# Designing an antibody Fv against an ArsR family regulator

The target was an ArsR family transcriptional regulator from Actinomycetes.

Target sequence: MSADAVFAALGDPTRRHIVETLAAAPATATVLSKDLPMSRQAVAKHLAMLSAAELVSAERRGRETLYTLRLEPLREVTRWVETVGDEWADRLSRLERAIRD

Starting Fv, numbered sequentially along each chain: VH: DVQLQESGPSLVKPSQTLSLTCSVTGDSLSSLAWSWIRKFPGNRLEYMGYVFFSGRTNYNPSLKSRISITRDTSKNQYYLDLNSVTTEDTATYYCANGELEYWGQGTLVTVSA VL: DIVLTQSPATLSVTPGNSVSLSCRASQSIEFFLHWYQQKSHESPRLLIKFDDKLASGIPSRFSGSGSGTDFTLSINSVETEDFGMYFCQQTYSSPTTFGGGTKLEIK

In silico complex, binder last:
Amino acid sequence: MSADAVFAALGDPTRRHIVETLAAAPATATVLSKDLPMSRQAVAKHLAMLSAAELVSAERRGRETLYTLRLEPLREVTRWVETVGDEWADRLSRLERAIRD
Amino acid sequence: DVQLQESGPSLVKPSQTLSLTCSVTGDSLSSLAWSWIRKFPGNRLEYMGYVFFSGRTNYNPSLKSRISITRDTSKNQYYLDLNSVTTEDTATYYCANGELEYWGQGTLVTVSA
Amino acid sequence: DIVLTQSPATLSVTPGNSVSLSCRASQSIEFFLHWYQQKSHESPRLLIKFDDKLASGIPSRFSGSGSGTDFTLSINSVETEDFGMYFCQQTYSSPTTFGGGTKLEIK
Repeated sequence: MSADAVFAALGDPTRRHIVETLAAAPATATVLSKDLPMSRQAVAKHLAMLSAAELVSAERRGRETLYTLRLEPLREVTRWVETVGDEWADRLSRLERAIRD
Repeated sequence: DVQLQESGPSLVKPSQTLSLTCSVTGDSLSSLAWSWIRKFPGNRLEYMGYVFFSGRTNYNPSLKSRISITRDTSKNQYYLDLNSVTTEDTATYYCANGELEYWGQGTLVTVSA
Repeated sequence: DIVLTQSPATLSVTPGNSVSLSCRASQSIEFFLHWYQQKSHESPRLLIKFDDKLASGIPSRFSGSGSGTDFTLSINSVETEDFGMYFCQQTYSSPTTFGGGTKLEIK
């Protein structure tokens, strides 16, 4: 698992917008392009980058591809953030107890 | 699995603001967007809007001047405010996730003088 | 807004028989059509997503078909638990919209 790949994929504001849109419902590049100031082809390129980071899955549906957000890579990032936060909370609690004593 | 529960007043007077809360329990990472839907007498459903985990919103244009959907991530709660209600806003209000796979039980709100 | 017209408004059926419910869109919505069931005193329940994909936990006697503007929900061998309201929903264009519903009732 690479949190680095997820952060790299989400560094672009368009890809974050796409992720937020897919969080509401699966969509095709055609549907996504209705709300973005770019061509369907440019949207498809962003979706390929998200797919390479395993943030979306793709299903062929006739001539279209339906994209669905994958939550597992996001959960991995969340777990990492929580781990760092828990470590800092533990350090603060030990300091707090030492000051009282 | 995620569970949703609507809460708020069942009676609101015309011209007031209808305010509802959606409490979410279970796996909060299973959805990143949360919706409000209402069902009028006569079985007509209307999608009202959603809020992303980031706070960004998307509203039905028919309600855009009156609706506000907000969140409190620390409480895992999502809120609906509908301003300047009339008797035509009498409906059962539901919260749901973005894909409308998980729904709350619904709460009937009556707007009456 | 995209209008979804469901027909018939009410459908009476004897358990064991099969039925088809219609949903027609005012413009093409490709395959972005979903079906919900709502029984008395219950919340809507997702049955079919994206025209023909059975939602998790839904019996295989339910199926969807169609594309573009004309969509059908089929229930093979209706059971007593199937009576209630059925709604279609489109997610092709914002705002998402619902059909007016079909009531499935016992004959």

All structures and binding effects described here were predicted by computation, and none is an experimental finding.

## The first two VH loops and VL CDR2

The first mutant combined VH p.Leu32Val with VH p.Ser54Gln and scored far below the parent sequence, the best design so far. VH Leu32 in CDR1 had packed against the target's helical Ala23 and Leu71, while VH Ser54 in CDR2 had hydrogen-bonded to its Glu20. The mutant could not be placed reliably on the target. Valine may have been too short or glutamine too long, but their effects could not be separated.

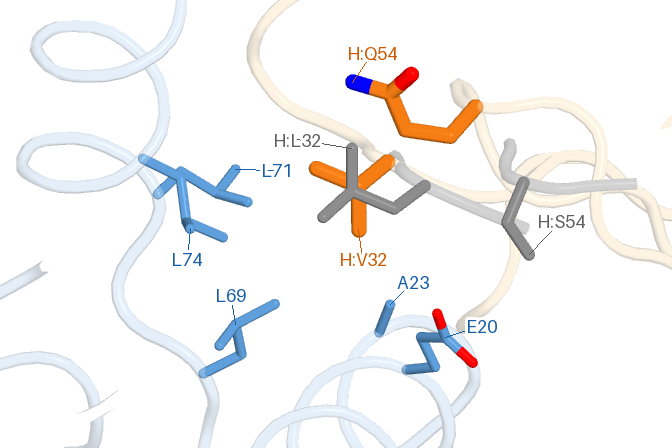
VH p.Leu32Val and p.Ser54Gln near target Glu20, Ala23 and Leu71, with old side chains in gray, new ones in orange and target residues in blue. Here and below, any dashes link polar atoms that lie close in one sampled model; the text follows the consensus of the predictions, so the two can differ.

VL p.Phe50Leu, in CDR2, scored level with the parent sequence and was not kept. Leucine preserved the packing on target Pro26 and the backbone hydrogen bond to target Arg61. It lost target Leu66, and VH Glu99 also let go of Pro26. An aromatic ring therefore seemed dispensable here.

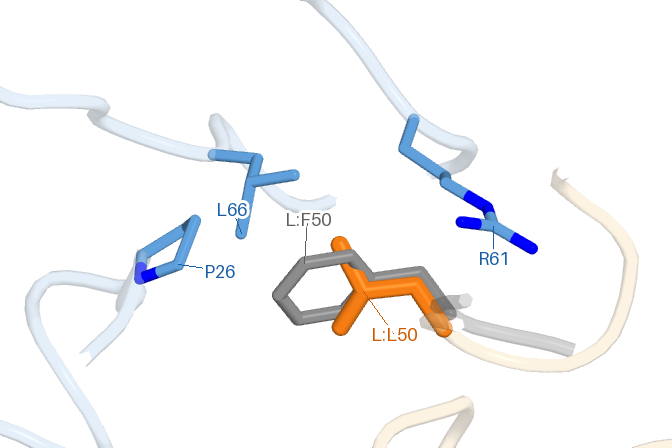
VL p.Phe50Leu with target Pro26, Arg61 and Leu66.

Together, VH p.Ser54Asn and VL p.Asp52Glu were predicted to destabilize the complex severely. The original residues had supplied a hydrogen bond to target Glu20 and a salt bridge to target Arg61, respectively. Both replacements had similar chemistry but longer reach, and no dependable binding arrangement emerged. Either could have spoiled the fit.

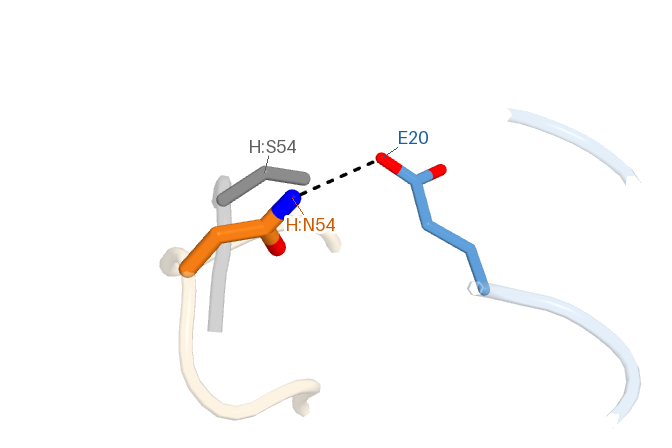
VH p.Ser54Asn beside target Glu20.

Pairing VH p.Ala33Gly with VL p.Phe50Asn gave a mutant that scored far below the parent sequence. Its position on the target was uncertain. Glycine removed the methyl group that had rested on target Ala24, and asparagine brought a polar amide to the greasy patch at target Pro26 and Leu66. Either loss of hydrophobic packing was a plausible cause.

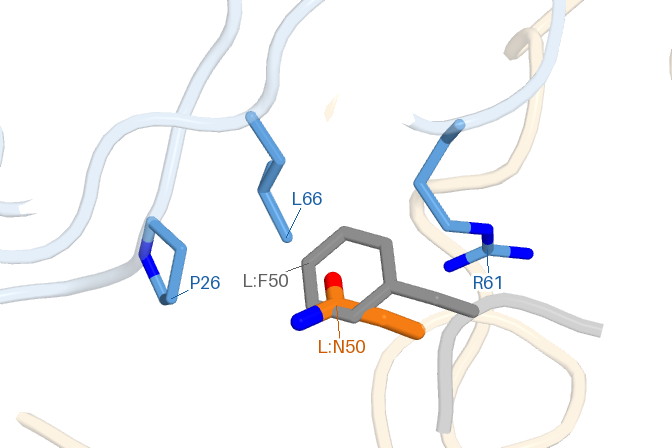
VL p.Phe50Asn with target Pro26, Arg61 and Leu66.

A single mutation, VL p.Phe50Trp, was predicted to destabilize the complex sharply. No trustworthy model of the bound state remained. Since leucine had been tolerated, the space beside target Pro26 and Leu66 probably suited a medium-sized hydrophobic group and could not take tryptophan's double ring.

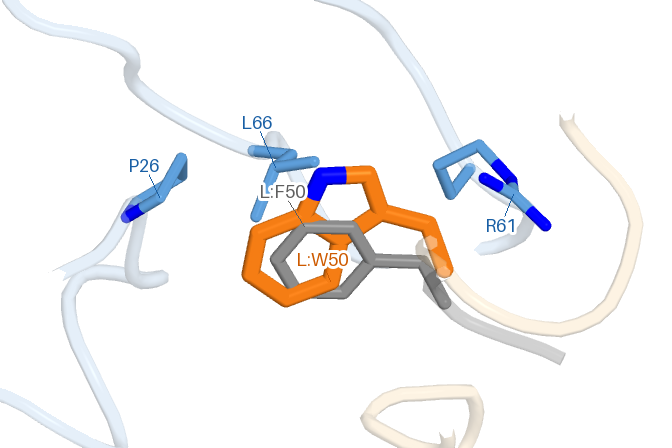
VL p.Phe50Trp with target Pro26, Arg61 and Leu66.

VH p.Leu32Asp scored far below the parent sequence. It, too, left the docking unresolved. Burying a carboxylate against target Ala23 and Leu71 would strip away its water without supplying a charged partner, a likely reason for the penalty. The starting design remained the parent sequence.

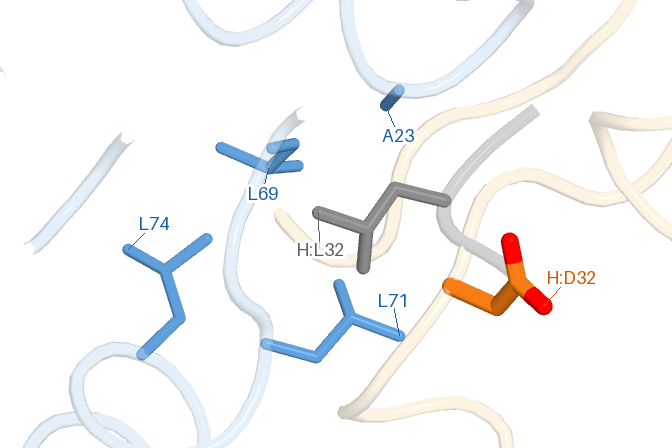
VH p.Leu32Asp facing target Ala23, Leu69, Leu71 and Leu74.

## VL CDR2 and the strand carrying Arg61

VL p.Asp51Thr was predicted to stabilize the complex, and this mutant became the parent sequence. Aspartate and threonine both merely grazed target Arg61, so the contacts did not explain the gain.

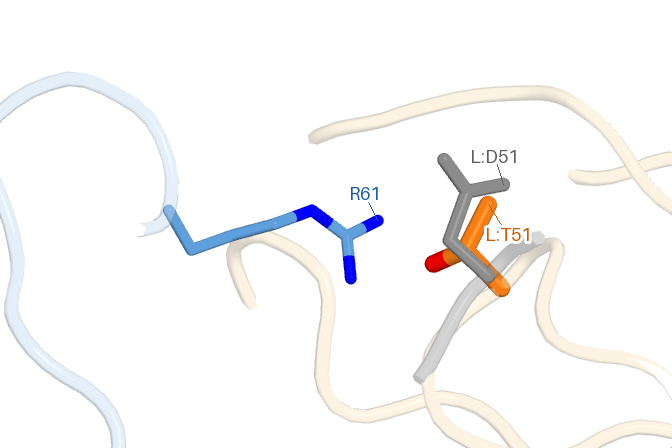
VL p.Asp51Thr near target Arg61.

With VL p.Lys53His, the mutant scored below its new parent sequence and was dropped. Lysine had formed a salt bridge with target Glu59, despite lying near the positive target Arg61. Histidine hydrogen-bonded to Glu59 and packed on both residues, while VH Leu29 gained contact with target Thr78. Those additions apparently did not repay the loss of the charge pair, since histidine is mostly neutral.

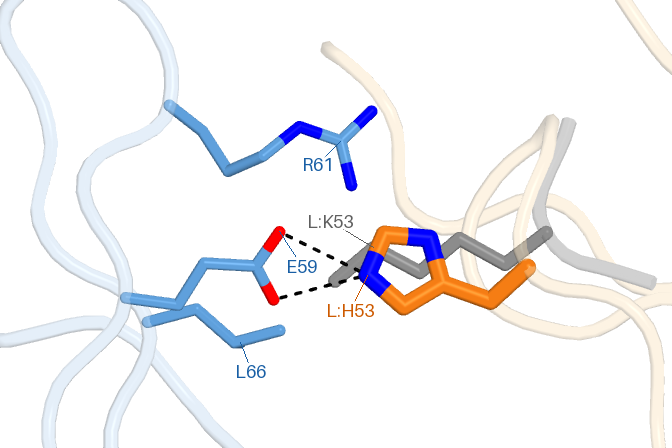
VL p.Lys53His with target Glu59, Arg61 and Leu66.

The mutation VL p.Asp52Gln was predicted to destabilize the complex and was set aside. The salt bridge to target Arg61 disappeared, and glutamine found no lasting contact in its place. VL Lys53 no longer sat close to that arginine, but any relief from repulsion seemed to be worth less than aspartate's negative charge.

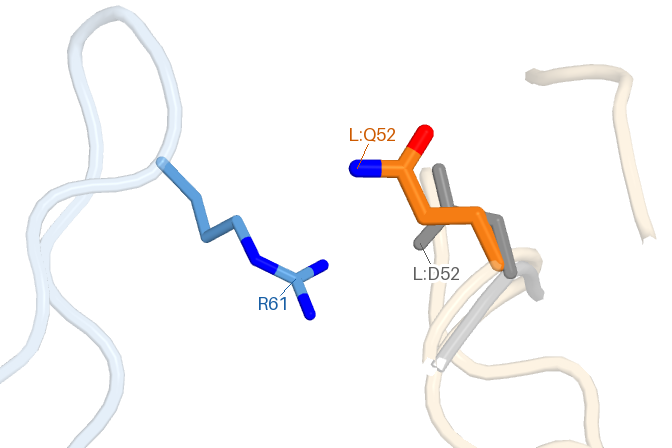
VL p.Asp52Gln beside target Arg61.

## The target surface from Glu20 to Val31

A mutant carrying VH p.Leu32Phe and VL p.Phe32Tyr scored far below the parent sequence. In the parent, VH Leu32 had touched target Ala23, and VL Phe32 in CDR1 had lain across target Ala27, Thr28, Val31 and Leu66. With both side chains enlarged, no convincing complex was found. Crowding was possible at either site.

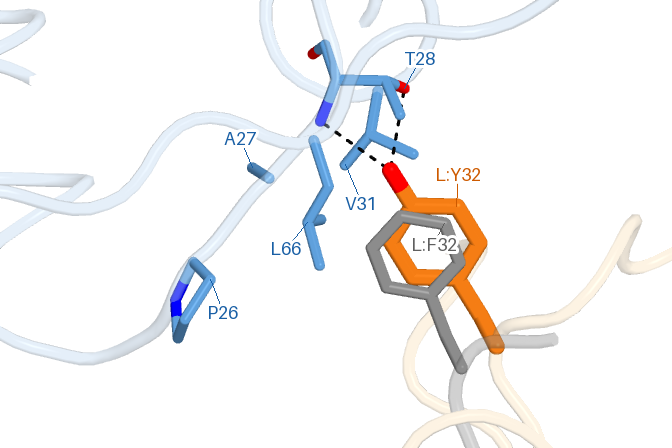
VL p.Phe32Tyr with target Pro26, Ala27, Thr28, Val31 and Leu66.

In CDR3, VH p.Glu99Tyr scored above the parent sequence and was carried forward. Glutamate had made a backbone-to-backbone hydrogen bond with target Ala24 and packed on Ala25 and Pro26. Tyrosine instead hydrogen-bonded to the backbone of target Leu22, spread over Ala23 through Pro26, and reached Thr68. This alanine-rich helix end and loop offered no charged side chain for glutamate, and probably suited a broad ring with a polar tip better.

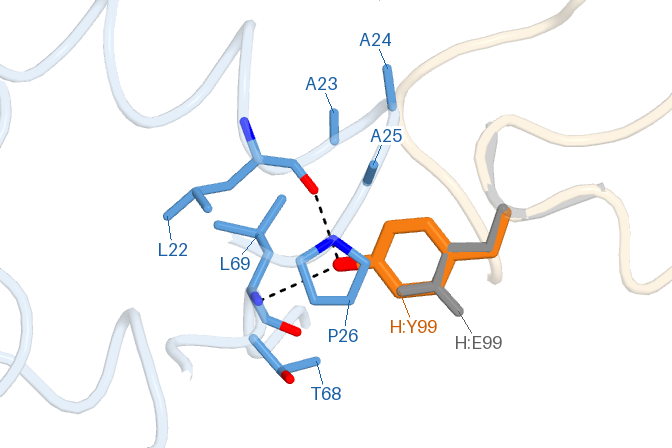
VH p.Glu99Tyr among target Leu22 through Pro26, Thr68 and Leu69.

Introducing VH p.Arg56His alongside VL p.Phe32Leu was predicted to stabilize the complex, and both entered the parent sequence. In VH CDR2, histidine kept arginine's packing on target Glu20 but replaced the salt bridge with a hydrogen bond. VL Leu32 only brushed the surface that phenylalanine had covered.

Meanwhile, VH Tyr50 gained packing on target Glu20, and VL Glu30 hydrogen-bonded to target Thr28 and packed on Glu64. VH Tyr99 lost target Thr68. The smaller side chains may have let their neighbors settle closer, although neither mutation could be credited alone.

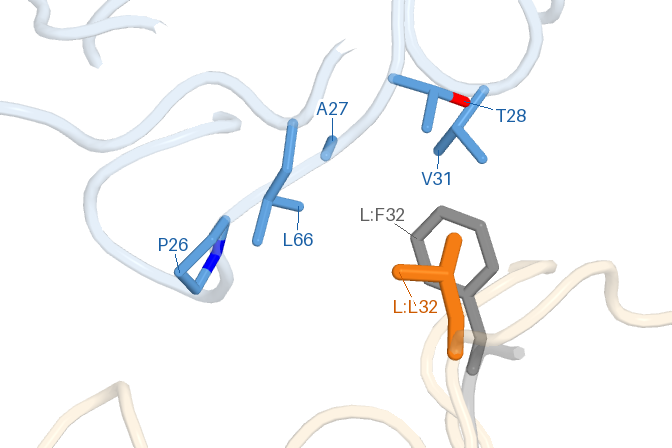
VL p.Phe32Leu with target Pro26, Ala27, Thr28, Val31 and Leu66.

## VL CDR3 and the two CDR1 loops

VL p.Tyr92Phe scored about the same as the parent sequence, which was retained. This CDR3 ring still packed on the target's helical Thr30, Val31 and Lys34, and the backbone hydrogen bond to Lys34 survived. VL Glu30 added packing on target Thr28. The tyrosine hydroxyl appeared to contribute little.

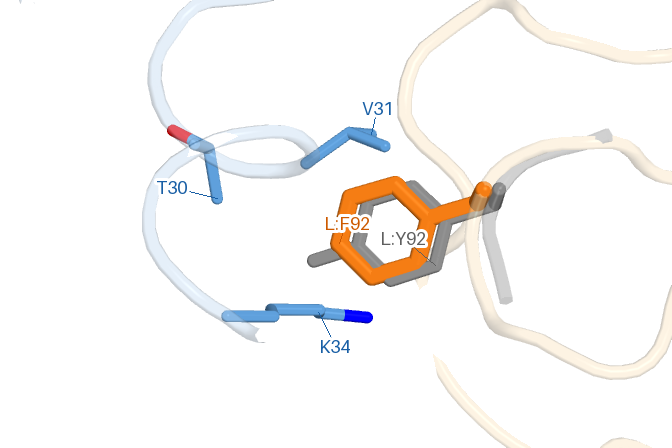
VL p.Tyr92Phe against target Thr30, Val31 and Lys34.

VH p.Ser30Lys left the predicted stability essentially unchanged and was not adopted. Like serine, lysine only skimmed target Leu71 and Arg75. This CDR1 position was probably too peripheral for the added length and charge to matter.

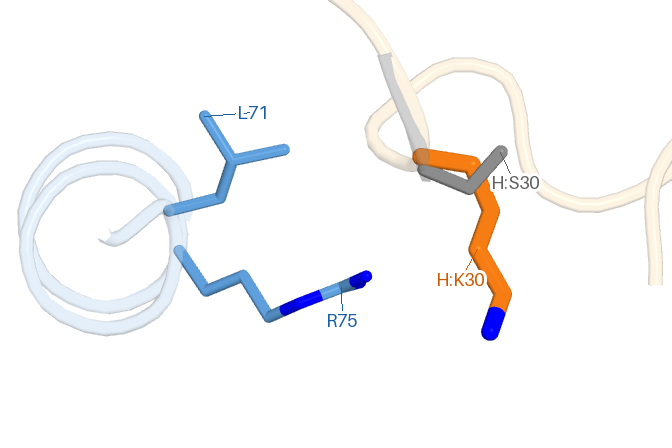
VH p.Ser30Lys near target Leu71 and Arg75.

For VL p.Phe31Trp, the mutant scored on a par with the parent sequence, so phenylalanine stayed. Tryptophan kept the CDR1 packing on target Thr28, Arg61 and Leu66 but lost Glu64. Elsewhere, VH Tyr99 regained target Thr68, while the VH Asp27 salt bridge to target Arg75, the VH Tyr50 packing on target Glu20 and the VL Glu30 hydrogen bond to target Thr28 vanished. The larger ring seemed to rearrange the interface without a net benefit.

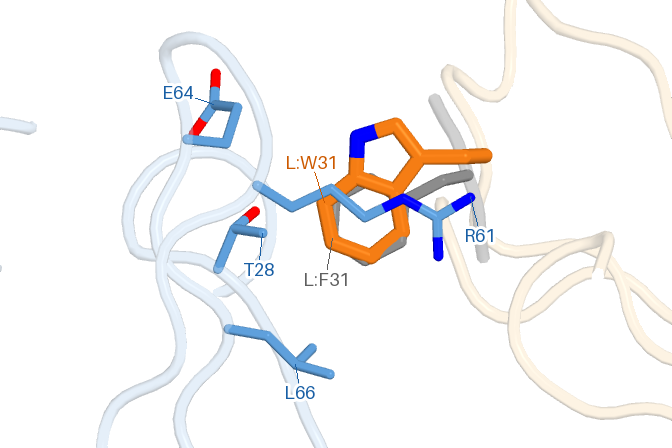
VL p.Phe31Trp with target Thr28, Arg61, Glu64 and Leu66.

## The whole complex

The best design carried VH p.Arg56His, VH p.Glu99Tyr, VL p.Phe32Leu and VL p.Asp51Thr. It scored far above the starting design, and its interface was modelled with confidence.

Final Fv: VH: DVQLQESGPSLVKPSQTLSLTCSVTGDSLSSLAWSWIRKFPGNRLEYMGYVFFSGHTNYNPSLKSRISITRDTSKNQYYLDLNSVTTEDTATYYCANGYLEYWGQGTLVTVSA VL: DIVLTQSPATLSVTPGNSVSLSCRASQSIEFLLHWYQQKSHESPRLLIKFTDKLASGIPSRFSGSGSGTDFTLSINSVETEDFGMYFCQQTYSSPTTFGGGTKLEIK

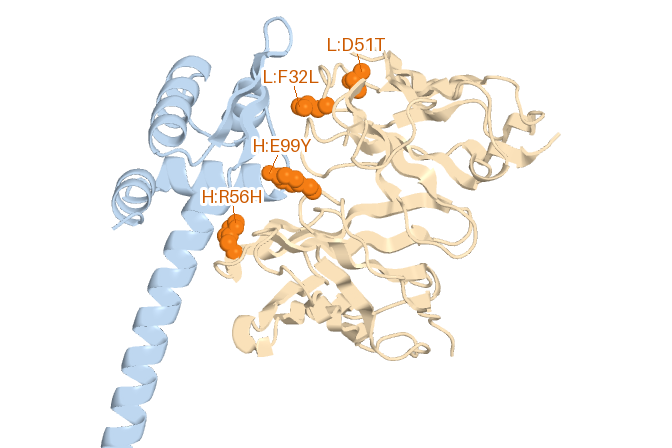
The final complex, with the target in pale blue, the binder in pale orange and side chains that differ from the start as orange spheres.

## What this target wants from a binder

The predictions favored hydrophobic cover of the right size. Tyrosine at VH 99 suited the target's Leu22 to Pro26 stretch better than glutamate. Leucine at VH 32 ended up against target Leu69 and Leu71, and every mutant replacing it scored far lower, though only aspartate was tested alone. VL 50 accepted phenylalanine or leucine over target Pro26, while either aromatic residue tried at VL 31 and VL 92 served about equally well.

On the target's strand, the predictions favored complementary charges: VL Asp52 for Arg61 and VL Lys53 for Glu59. The final model also paired VH Asp27 with target Arg75 and surrounded target Glu20 with VH Tyr50, Phe52 and His56. Threonine was preferred to aspartate at VL 51, while VH His56 and VL Leu32 were supported only as a pair.

The clearest things to avoid, by these predictions, were aspartate at VH 32, tryptophan at VL 50 and neutral replacements at VL 52 or VL 53. Lengthening VH Ser54 also deserved caution, although it was only tried alongside other mutations.